Nanobody variants against an Enterococcus HTH domain-containing protein

Target, an HTH domain-containing protein from Enterococcus: MNQRQQSLIYQLSENNNYITTKKLAEHFHVSERTIHSDLNTIETWLRDKHLPLMFERKKGTGILLNGLPHEREQLKRALNEETQTEMDKKQLRQLLIFHLLVAKDGFSLEELSEKLYVGKRTIRKELTELQSFFEYHHLQLVSKTKLGTFLKGDEQEKKTVAC

Starting nanobody (VHH, 125 residues): QVQLVETGGGLVQTGGSLRLSCKASGRLFIIIAIGWFRQAPGKERDFVAKIDWVSGATTYADSVKGRFTISRDNASNMVYLLMNNLKPEDTAVYYCAAAKSIFYEPGNPGSYNYWGQGTQVTVSS

In silico complex, binder last:
Amino acid sequence: MNQRQQSLIYQLSENNNYITTKKLAEHFHVSERTIHSDLNTIETWLRDKHLPLMFERKKGTGILLNGLPHEREQLKRALNEETQTEMDKKQLRQLLIFHLLVAKDGFSLEELSEKLYVGKRTIRKELTELQSFFEYHHLQLVSKTKLGTFLKGDEQEKKTVAC
Amino acid sequence: QVQLVETGGGLVQTGGSLRLSCKASGRLFIIIAIGWFRQAPGKERDFVAKIDWVSGATTYADSVKGRFTISRDNASNMVYLLMNNLKPEDTAVYYCAAAKSIFYEPGNPGSYNYWGQGTQVTVSS
């Protein structure tokens, strides 16, 4: 599925009311014919994933995705697996550097995990790899139990890594 | 489930230009649109511009039309706000925000679900 099709099925899964193909076409800046073709591709994907959700198409009323609440959750999990749900290494490094630079009191691994939607083990691994980067800029990455992780060093060096 | 990080703020003279960046990460398939908002001290958050995530369609506040340009780089998941001909009244903290509902209202900050921490833009006389 392409990005439009992923967005389309997600929007239908979040909506408990009919949405017209005209409104969907207007939002995505495509023809209604393209929306119908997208729905056919999505139906194939639903069958391939063994998801028991089905489109209901009512003339003059629009499109509804029929499914039980737990089936809608299964769909959302399958969408996460179909898409890259984890941040790539470059994005994660950039966000870790940003949060460490703007934090006044540091962050626990739990706080970073919740903010970045990444497991604590992955964050710990990336922070360990970032130590040499910070040391190159004369900064020290410090982790203390209960206080969390923070950058120690000269404020001018912190400004240098922010650029 | 979506993280937004703004960069590119700073101090600039009247008539100058600045480009803000918004890096989006996480479950990006839930995003319908990215918007820029700004908040001057003691004021409410005001709409600046939005871009539809998939289609790239744009809308601007009247106060910035012709001066500001919102764009997206699909490869990097970056959204940019190019601000030209800056004026002192453009001084504010600028926020990027993401809406997840097709029924969101572009100009209403309350209809956006995810927010960055903001970046300061200061335009001197």

The site was a mostly helical surface of the target. From the binder's CDR1 loop, Phe29 lay against target Tyr10, Leu79, Asn80 and Thr83, while Ile32 met target Gln11 and His27. CDR2 covered target Gln3, Arg4, Phe28 and His29, and CDR3 reached target Gln11, Ile19, Lys23, Leu24 and His27. Residues are numbered sequentially along each chain, not by an antibody scheme.

Every structure and outcome here reflects a computed view of the interface, and none was measured in a lab. Each variant was made from the working design, meaning the best one so far, which was initially the starting nanobody.

Variant 1. S55R with I102M appeared detrimental to predicted binding. Binder Ser55 had rested against target Phe28 and His29, while binder Ile102 had touched target Leu24 and His27 and made a backbone hydrogen bond to Gln11. The variant could not be placed reliably, so there were no new contacts to compare. A long, charged arginine may have been hard to accommodate in place of serine, but neither mutation was tested alone. The pair was dropped.

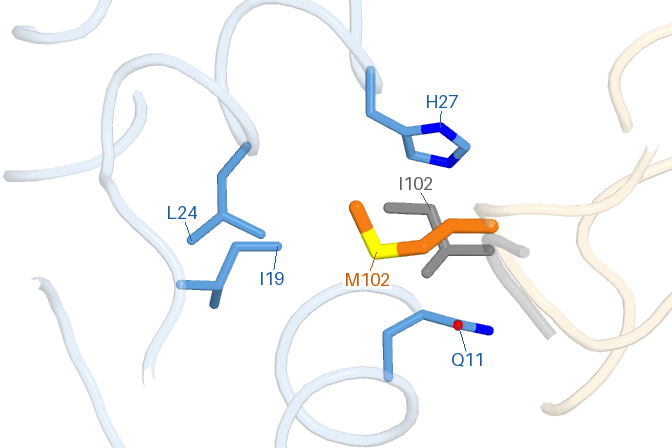
Binder mutation I102M, with the old side chain in gray, the new one in orange, and target Gln11, Ile19, Leu24 and His27 in blue. Throughout, dashed lines are the polar contacts of just the one model drawn; the text counts only contacts that most of the models share.

Variant 2. The mutations considered were I31Q and A57L. Relative to the working design, predicted affinity was lowered. Binder Ile31 had only grazed target Ser7, and binder Ala57 had sat against target His29. No dependable binding geometry emerged afterwards. Leucine might have crowded the histidine, or glutamine might have unsettled CDR1 by replacing a hydrophobic residue. Neither was kept.

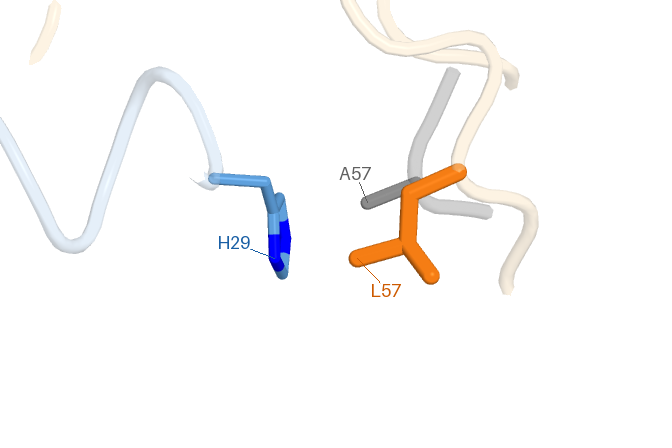
Binder mutation A57L beside target His29.

Variant 3. With F29Y, affinity was predicted to stay about where it was. The binder's tyrosine kept the phenylalanine's contacts with target Tyr10, Leu79, Asn80 and Thr83, and added a hydrogen bond to Asn80. A polar group must give up bonds to water to make such a bond, which may be why it brought no clear gain. The working design retained Phe29.

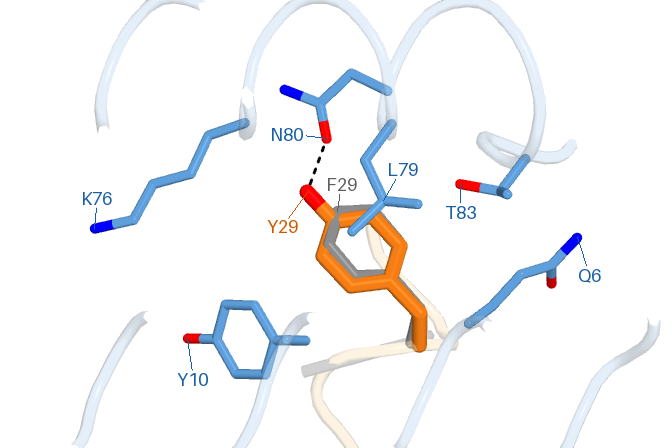
Binder mutation F29Y among target Gln6, Tyr10, Lys76, Leu79, Asn80 and Thr83.

Variant 4. Basically, I30T with D52E left modelled binding where it stood. Binder Thr30 leaned on target Tyr10 as isoleucine had. Binder Asp52 had brushed target His27 and His29, and the longer Glu52 brushed only His27. Elsewhere, binder Arg72 gained a hydrogen bond to target Gln3. Both positions seemed to tolerate modest changes, and the working design was left as it was.

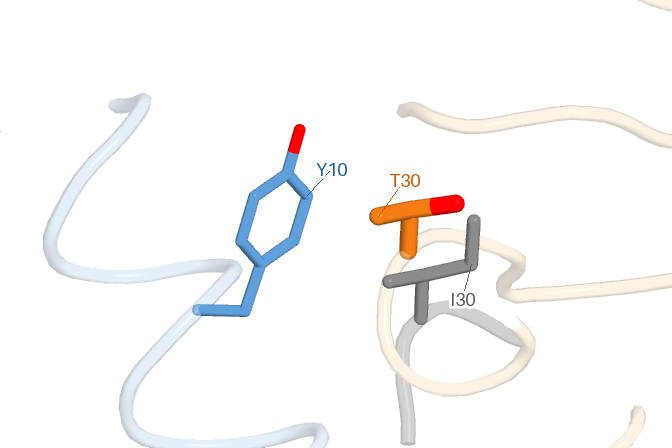
Binder mutation I30T beside target Tyr10.

Variant 5. F29W with I32S appeared harmful to computed binding. Binder Phe29 had occupied the patch around target Tyr10 and Leu79, and binder Ile32 had lain against target Gln11 and His27. The variant had no trustworthy placement. Tryptophan could have been too large for the first spot, or serine too small and polar for the second, but the effects could not be separated. Both were discarded.

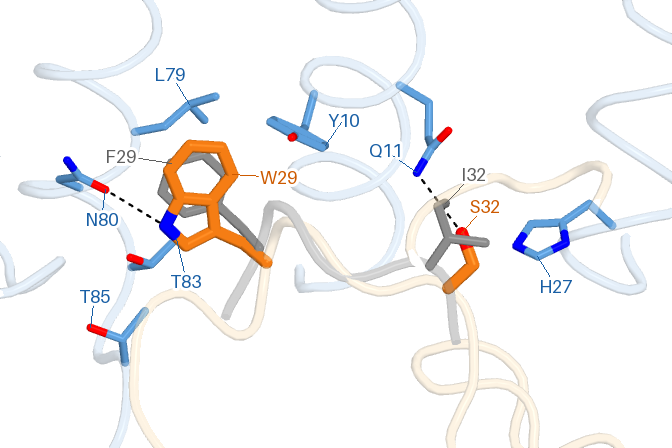
Binder mutations F29W and I32S with target Tyr10, Gln11, His27, Leu79, Asn80, Thr83 and Thr85.

Variant 6. Next came G26D with R27P. Against the working design, expected affinity was reduced. Binder Gly26 had made no consistent contact, whereas binder Arg27 had hydrogen-bonded to target Asn80. The new complex was too uncertain to interpret. Proline lacks arginine's hydrogen-bond donors, and both mutations restrict the backbone, so a lost bond or a distorted CDR1 was plausible. The starting nanobody remained the working design.

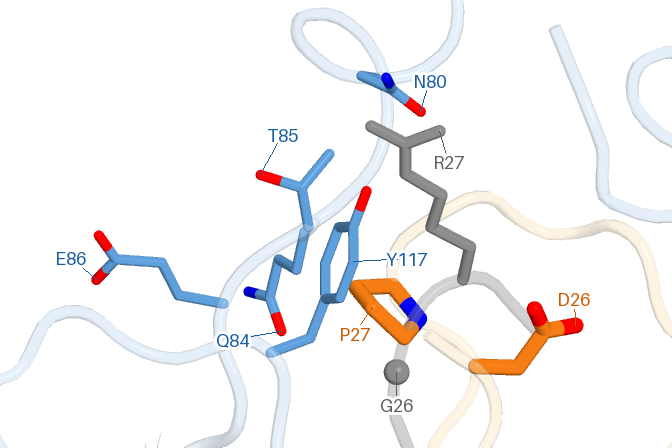
Binder mutations G26D and R27P, overlaid on the earlier design's pose, near target Asn80, Gln84, Thr85, Glu86 and Tyr117.

Variant 7. With K100T, affinity for the target was predicted to increase. Binder residue 100 made a backbone hydrogen bond to target Gln11 both before and after, so the contacts did not explain the gain. Threonine branches close to the backbone and may have steadied CDR3, or removing the positive charge may have helped. K100T was carried into the working design.

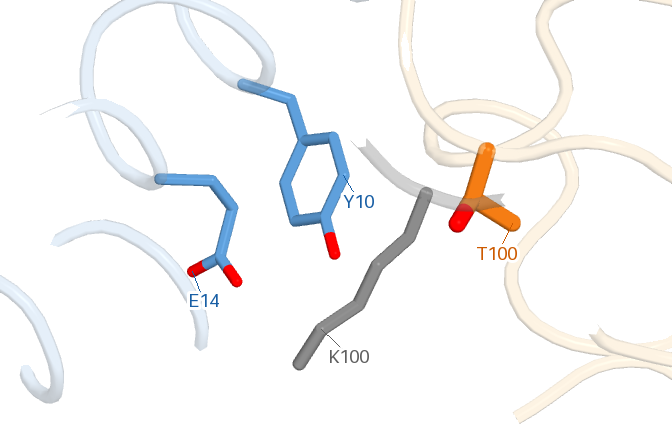
Binder mutation K100T near target Tyr10 and Glu14.

Variant 8. In essence, I102V pushed predicted binding neither up nor down. In the working design, binder Ile102 touched target Lys23 and His27 and made a backbone hydrogen bond to Gln11. Valine kept these, adding a backbone bond to target His27 and packing with Gln11 and Ile19. Binder Ile32 also reached target Phe28, and binder Tyr104 reached target His27. However, binder Gln3, Lys23 and Phe29 lost their contacts with target Leu116, Gln91 and Asn80, respectively. Gains and losses may have cancelled, and valine was not adopted.

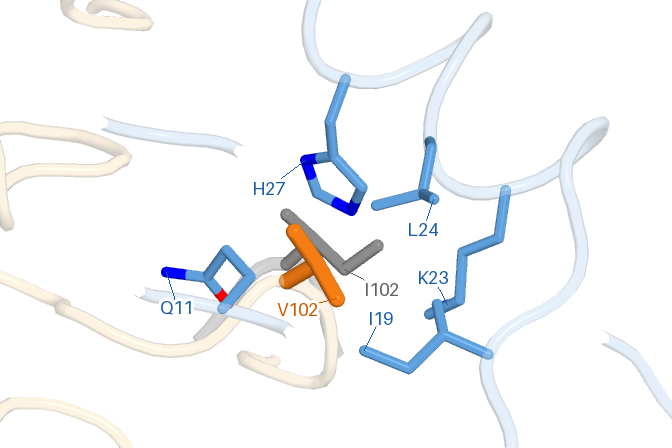
Binder mutation I102V, with the old binder overlaid on the new pose, among target Gln11, Ile19, Lys23, Leu24 and His27.

Variant 9. I32F with I102F appeared strongly beneficial to predicted binding. Binder Phe32 lay against target His27 and Phe28, where isoleucine had met Gln11 and His27. Binder Phe102 made backbone hydrogen bonds to target Gln11 and His27, left Lys23, and spread over Gln11, Ile19, Leu24, His27 and Phe28. The nanobody shifted, bringing its Phe103 onto target His27, while its framework residues Gln3, Val5 and Lys23 came away from target Leu116, Leu95 and Gln91. The larger rings probably filled this aromatic and hydrophobic patch better, though neither could be credited alone. Both joined K100T in the working design.

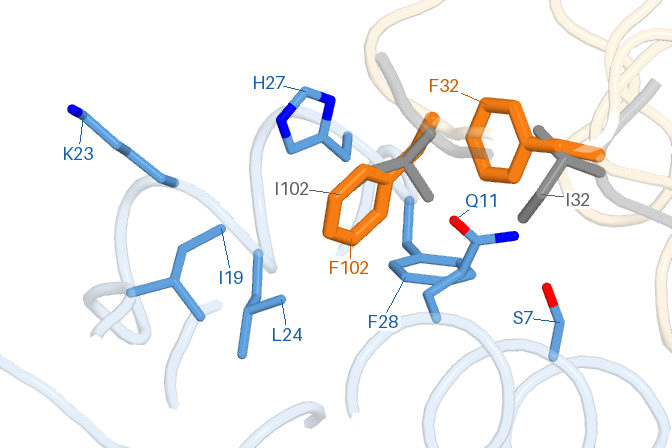
Binder mutations I32F and I102F with target Ser7, Gln11, Ile19, Lys23, Leu24, His27 and Phe28.

Variant 10. The pair considered here was I30M and F102Y. Computed affinity was neither clearly raised nor lowered. Binder Met30 stayed on target Tyr10, and binder Tyr102 reproduced the packing and backbone hydrogen bonds of phenylalanine. The added hydroxyl gained no hydrogen bond to the target, and position 30 again seemed permissive. The working design did not change.

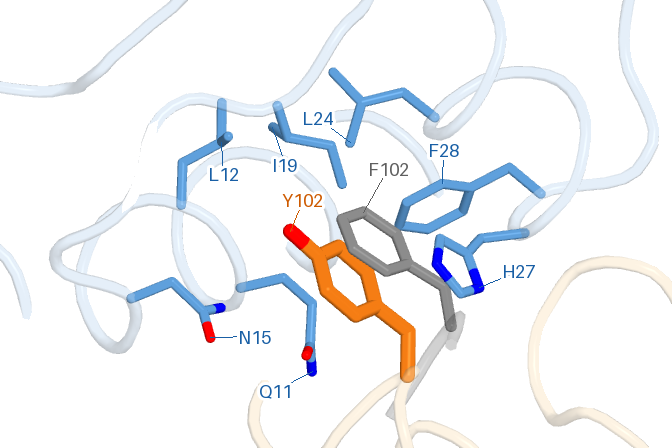
Binder mutation F102Y among target Gln11, Leu12, Asn15, Ile19, Leu24, His27 and Phe28.

Variant 11. With L28Y, affinity was predicted to fall sharply. Binder Leu28 had rested on target Thr85, and with tyrosine there the nanobody had no well-defined position on the target. That modest contact gave little warning of so large a loss. A rigid ring may not have fitted the available space, or leucine may have supported the shape of CDR1. Leu28 was retained.

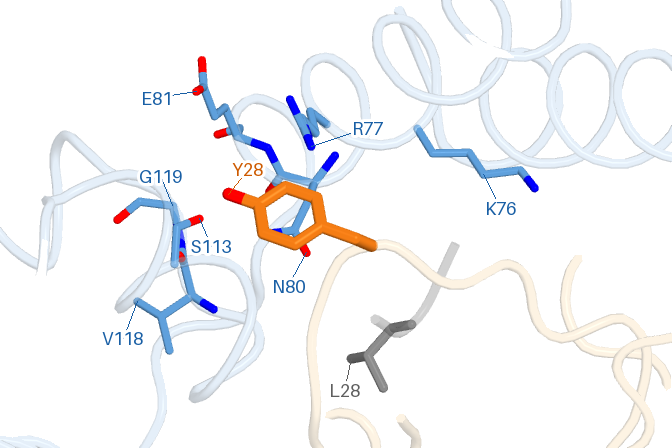
Binder mutation L28Y, overlaid on the earlier design's pose, near target Lys76, Arg77, Asn80, Glu81, Ser113, Val118 and Gly119.

Variant 12. Put simply, L28F pushed modelled binding steeply downward. Where binder Leu28 had met target Thr85, no reliable contacts could be assigned to phenylalanine. Since phenylalanine lacks tyrosine's hydroxyl, the two results together pointed to the size or shape of the ring more than to polarity. The mutation was dropped.

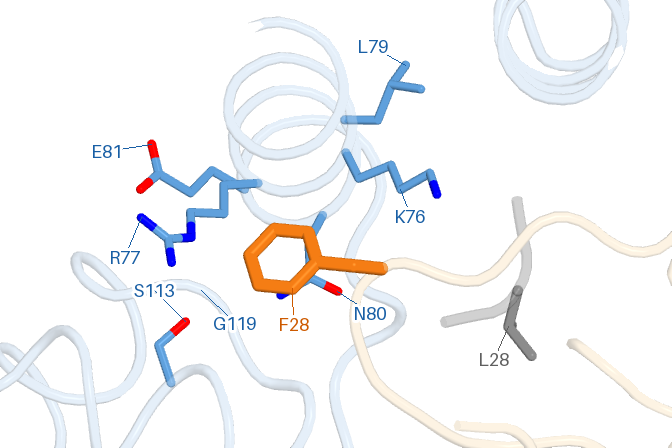
Binder mutation L28F, overlaid on the earlier design's pose, near target Lys76, Arg77, Leu79, Asn80, Glu81, Ser113 and Gly119.

Variant 13. G26E with F102K appeared highly detrimental to predicted binding. Binder Gly26 had only skimmed target Tyr117, but binder Phe102 had been seated among target Gln11, Ile19, Leu24, His27 and Phe28. No convincing complex was obtained. Burying lysine's charge in that largely nonpolar patch was a likely cost, although glutamate at position 26 could also have contributed. Neither was carried forward.

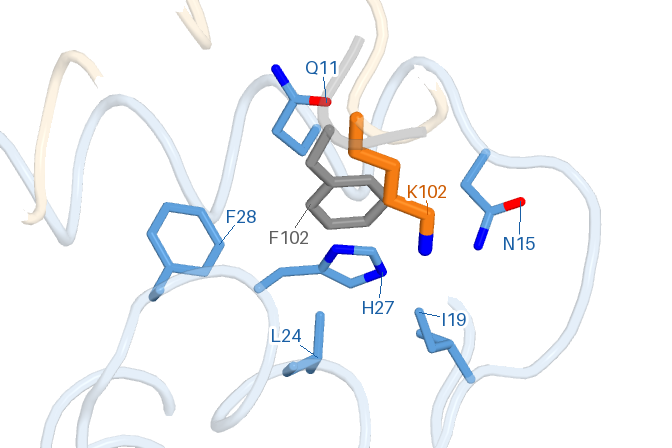
Binder mutation F102K, overlaid on the earlier design's pose, among target Gln11, Asn15, Ile19, Leu24, His27 and Phe28.

Variant 14. L28F was then paired with F29P. Relative to the working design, expected affinity was greatly lowered. Binder Leu28 had touched target Thr85, and binder Phe29 had bridged target Tyr10 and the stretch bearing Leu79, Asn80 and Thr83. The variant's placement was uncertain. Proline removed that bridging ring, but L28F alone had already caused a large loss, so proline's own effect could not be judged. The pair was set aside.

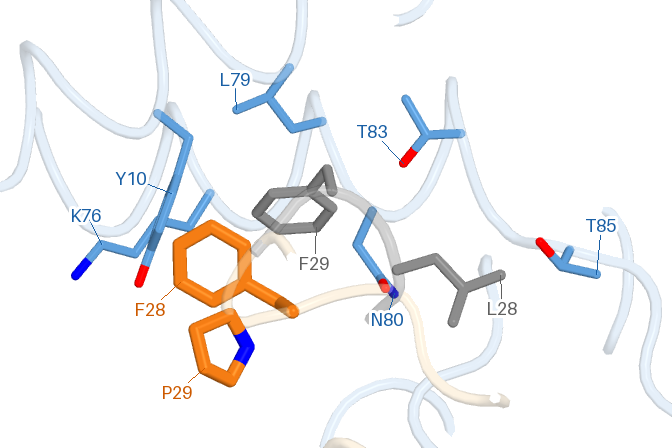
Binder mutations L28F and F29P, overlaid on the earlier design's pose, with target Tyr10, Lys76, Leu79, Asn80, Thr83 and Thr85.

Variant 15. With F32L, affinity was predicted to decrease greatly. Binder Phe32 had lain against target His27 and Phe28, and the leucine variant could not be positioned with confidence. Hydrophobic character alone seemed insufficient, perhaps because a flat ring matched those aromatic neighbours better. Isoleucine had supported a defined complex before variant 9, so the dependence may have been particular to the shifted arrangement with binder Phe102. Phe32 stayed.

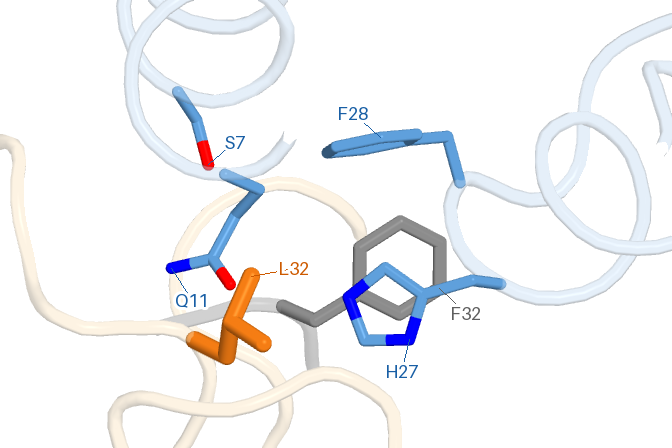
Binder mutation F32L beside target Ser7, Gln11, His27 and Phe28.

Variant 16. Basically, G26A with F102M pushed predicted binding upward. Binder Ala26 had no persistent contact, where glycine had skimmed target Tyr117. Binder Met102 kept the backbone hydrogen bonds to target Gln11 and His27 and the packing with Gln11, Ile19, Leu24 and His27, but no longer reached Phe28. Binder Phe32 gained contact with target Gln11 and binder Phe103 with target Ile19, while binder Val54 lost target Gln3. Flexible methionine may have let the neighbouring rings settle, or alanine may have steadied CDR1. Met102 had also been part of the losing variant 1, but with a different partner mutation and background. Both mutations were kept.

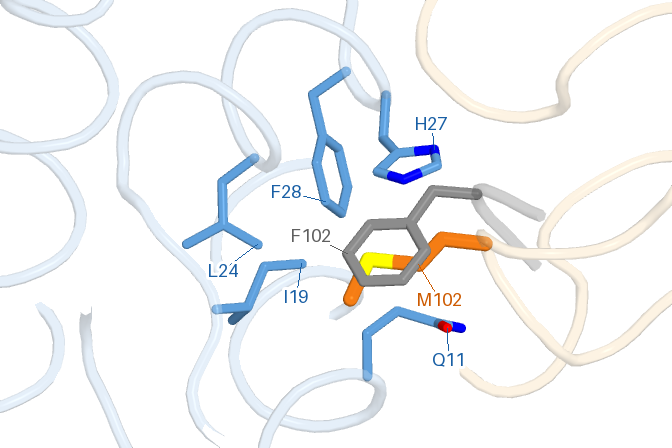
Binder mutation F102M among target Gln11, Ile19, Leu24, His27 and Phe28.

Variant 16 was the best design overall, differing from the start by G26A, I32F, K100T and I102M. Its predicted binding was far better than the starting nanobody's, and its interface was modelled with confidence.

Final sequence: QVQLVETGGGLVQTGGSLRLSCKASARLFIIFAIGWFRQAPGKERDFVAKIDWVSGATTYADSVKGRFTISRDNASNMVYLLMNNLKPEDTAVYYCAAATSMFYEPGNPGSYNYWGQGTQVTVSS

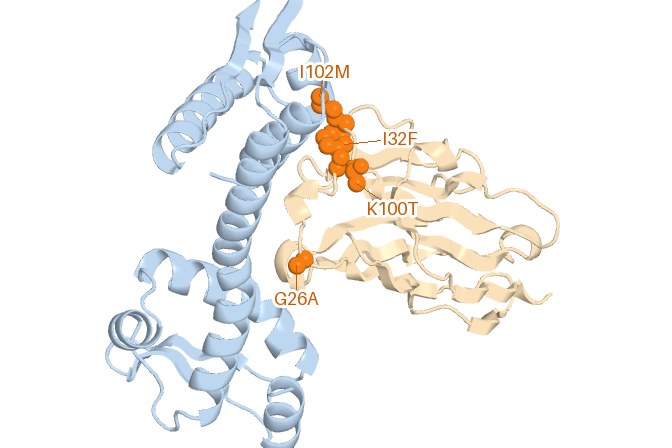
The whole final complex, with the target in pale blue, the binder in pale orange, and side chains that differ from the start as orange spheres.

For this target, the predictions favored a binder that covered the patch formed by target Gln11, Ile19, Leu24, His27 and Phe28 with hydrophobic side chains. They favored phenylalanine at binder position 32 and an uncharged, largely nonpolar residue at 102, with Phe103 packed alongside. Methionine did best at 102, although its gain was seen only together with Ala26. Backbone hydrogen bonds tied binder positions 100 and 102 to target Gln11, and 102 also to target His27, with threonine preferred to lysine at 100.

On the patch formed by target Tyr10, Leu79, Asn80 and Thr83, the predictions accepted phenylalanine or tyrosine at binder position 29, and isoleucine, threonine or methionine at 30. In CDR2, binder Val54 met target Arg4, and the small Ser55 and Ala57 met target His29. The clearest things to avoid in the binder were an aromatic ring in place of Leu28 and leucine in place of Phe32. Less certainly, because they were tried only in pairs, the predictions disfavored acidic residues at 26, proline at 27 or 29, tryptophan at 29, polar replacements at 31 or 32, bulkier residues at 55 or 57, and lysine at 102.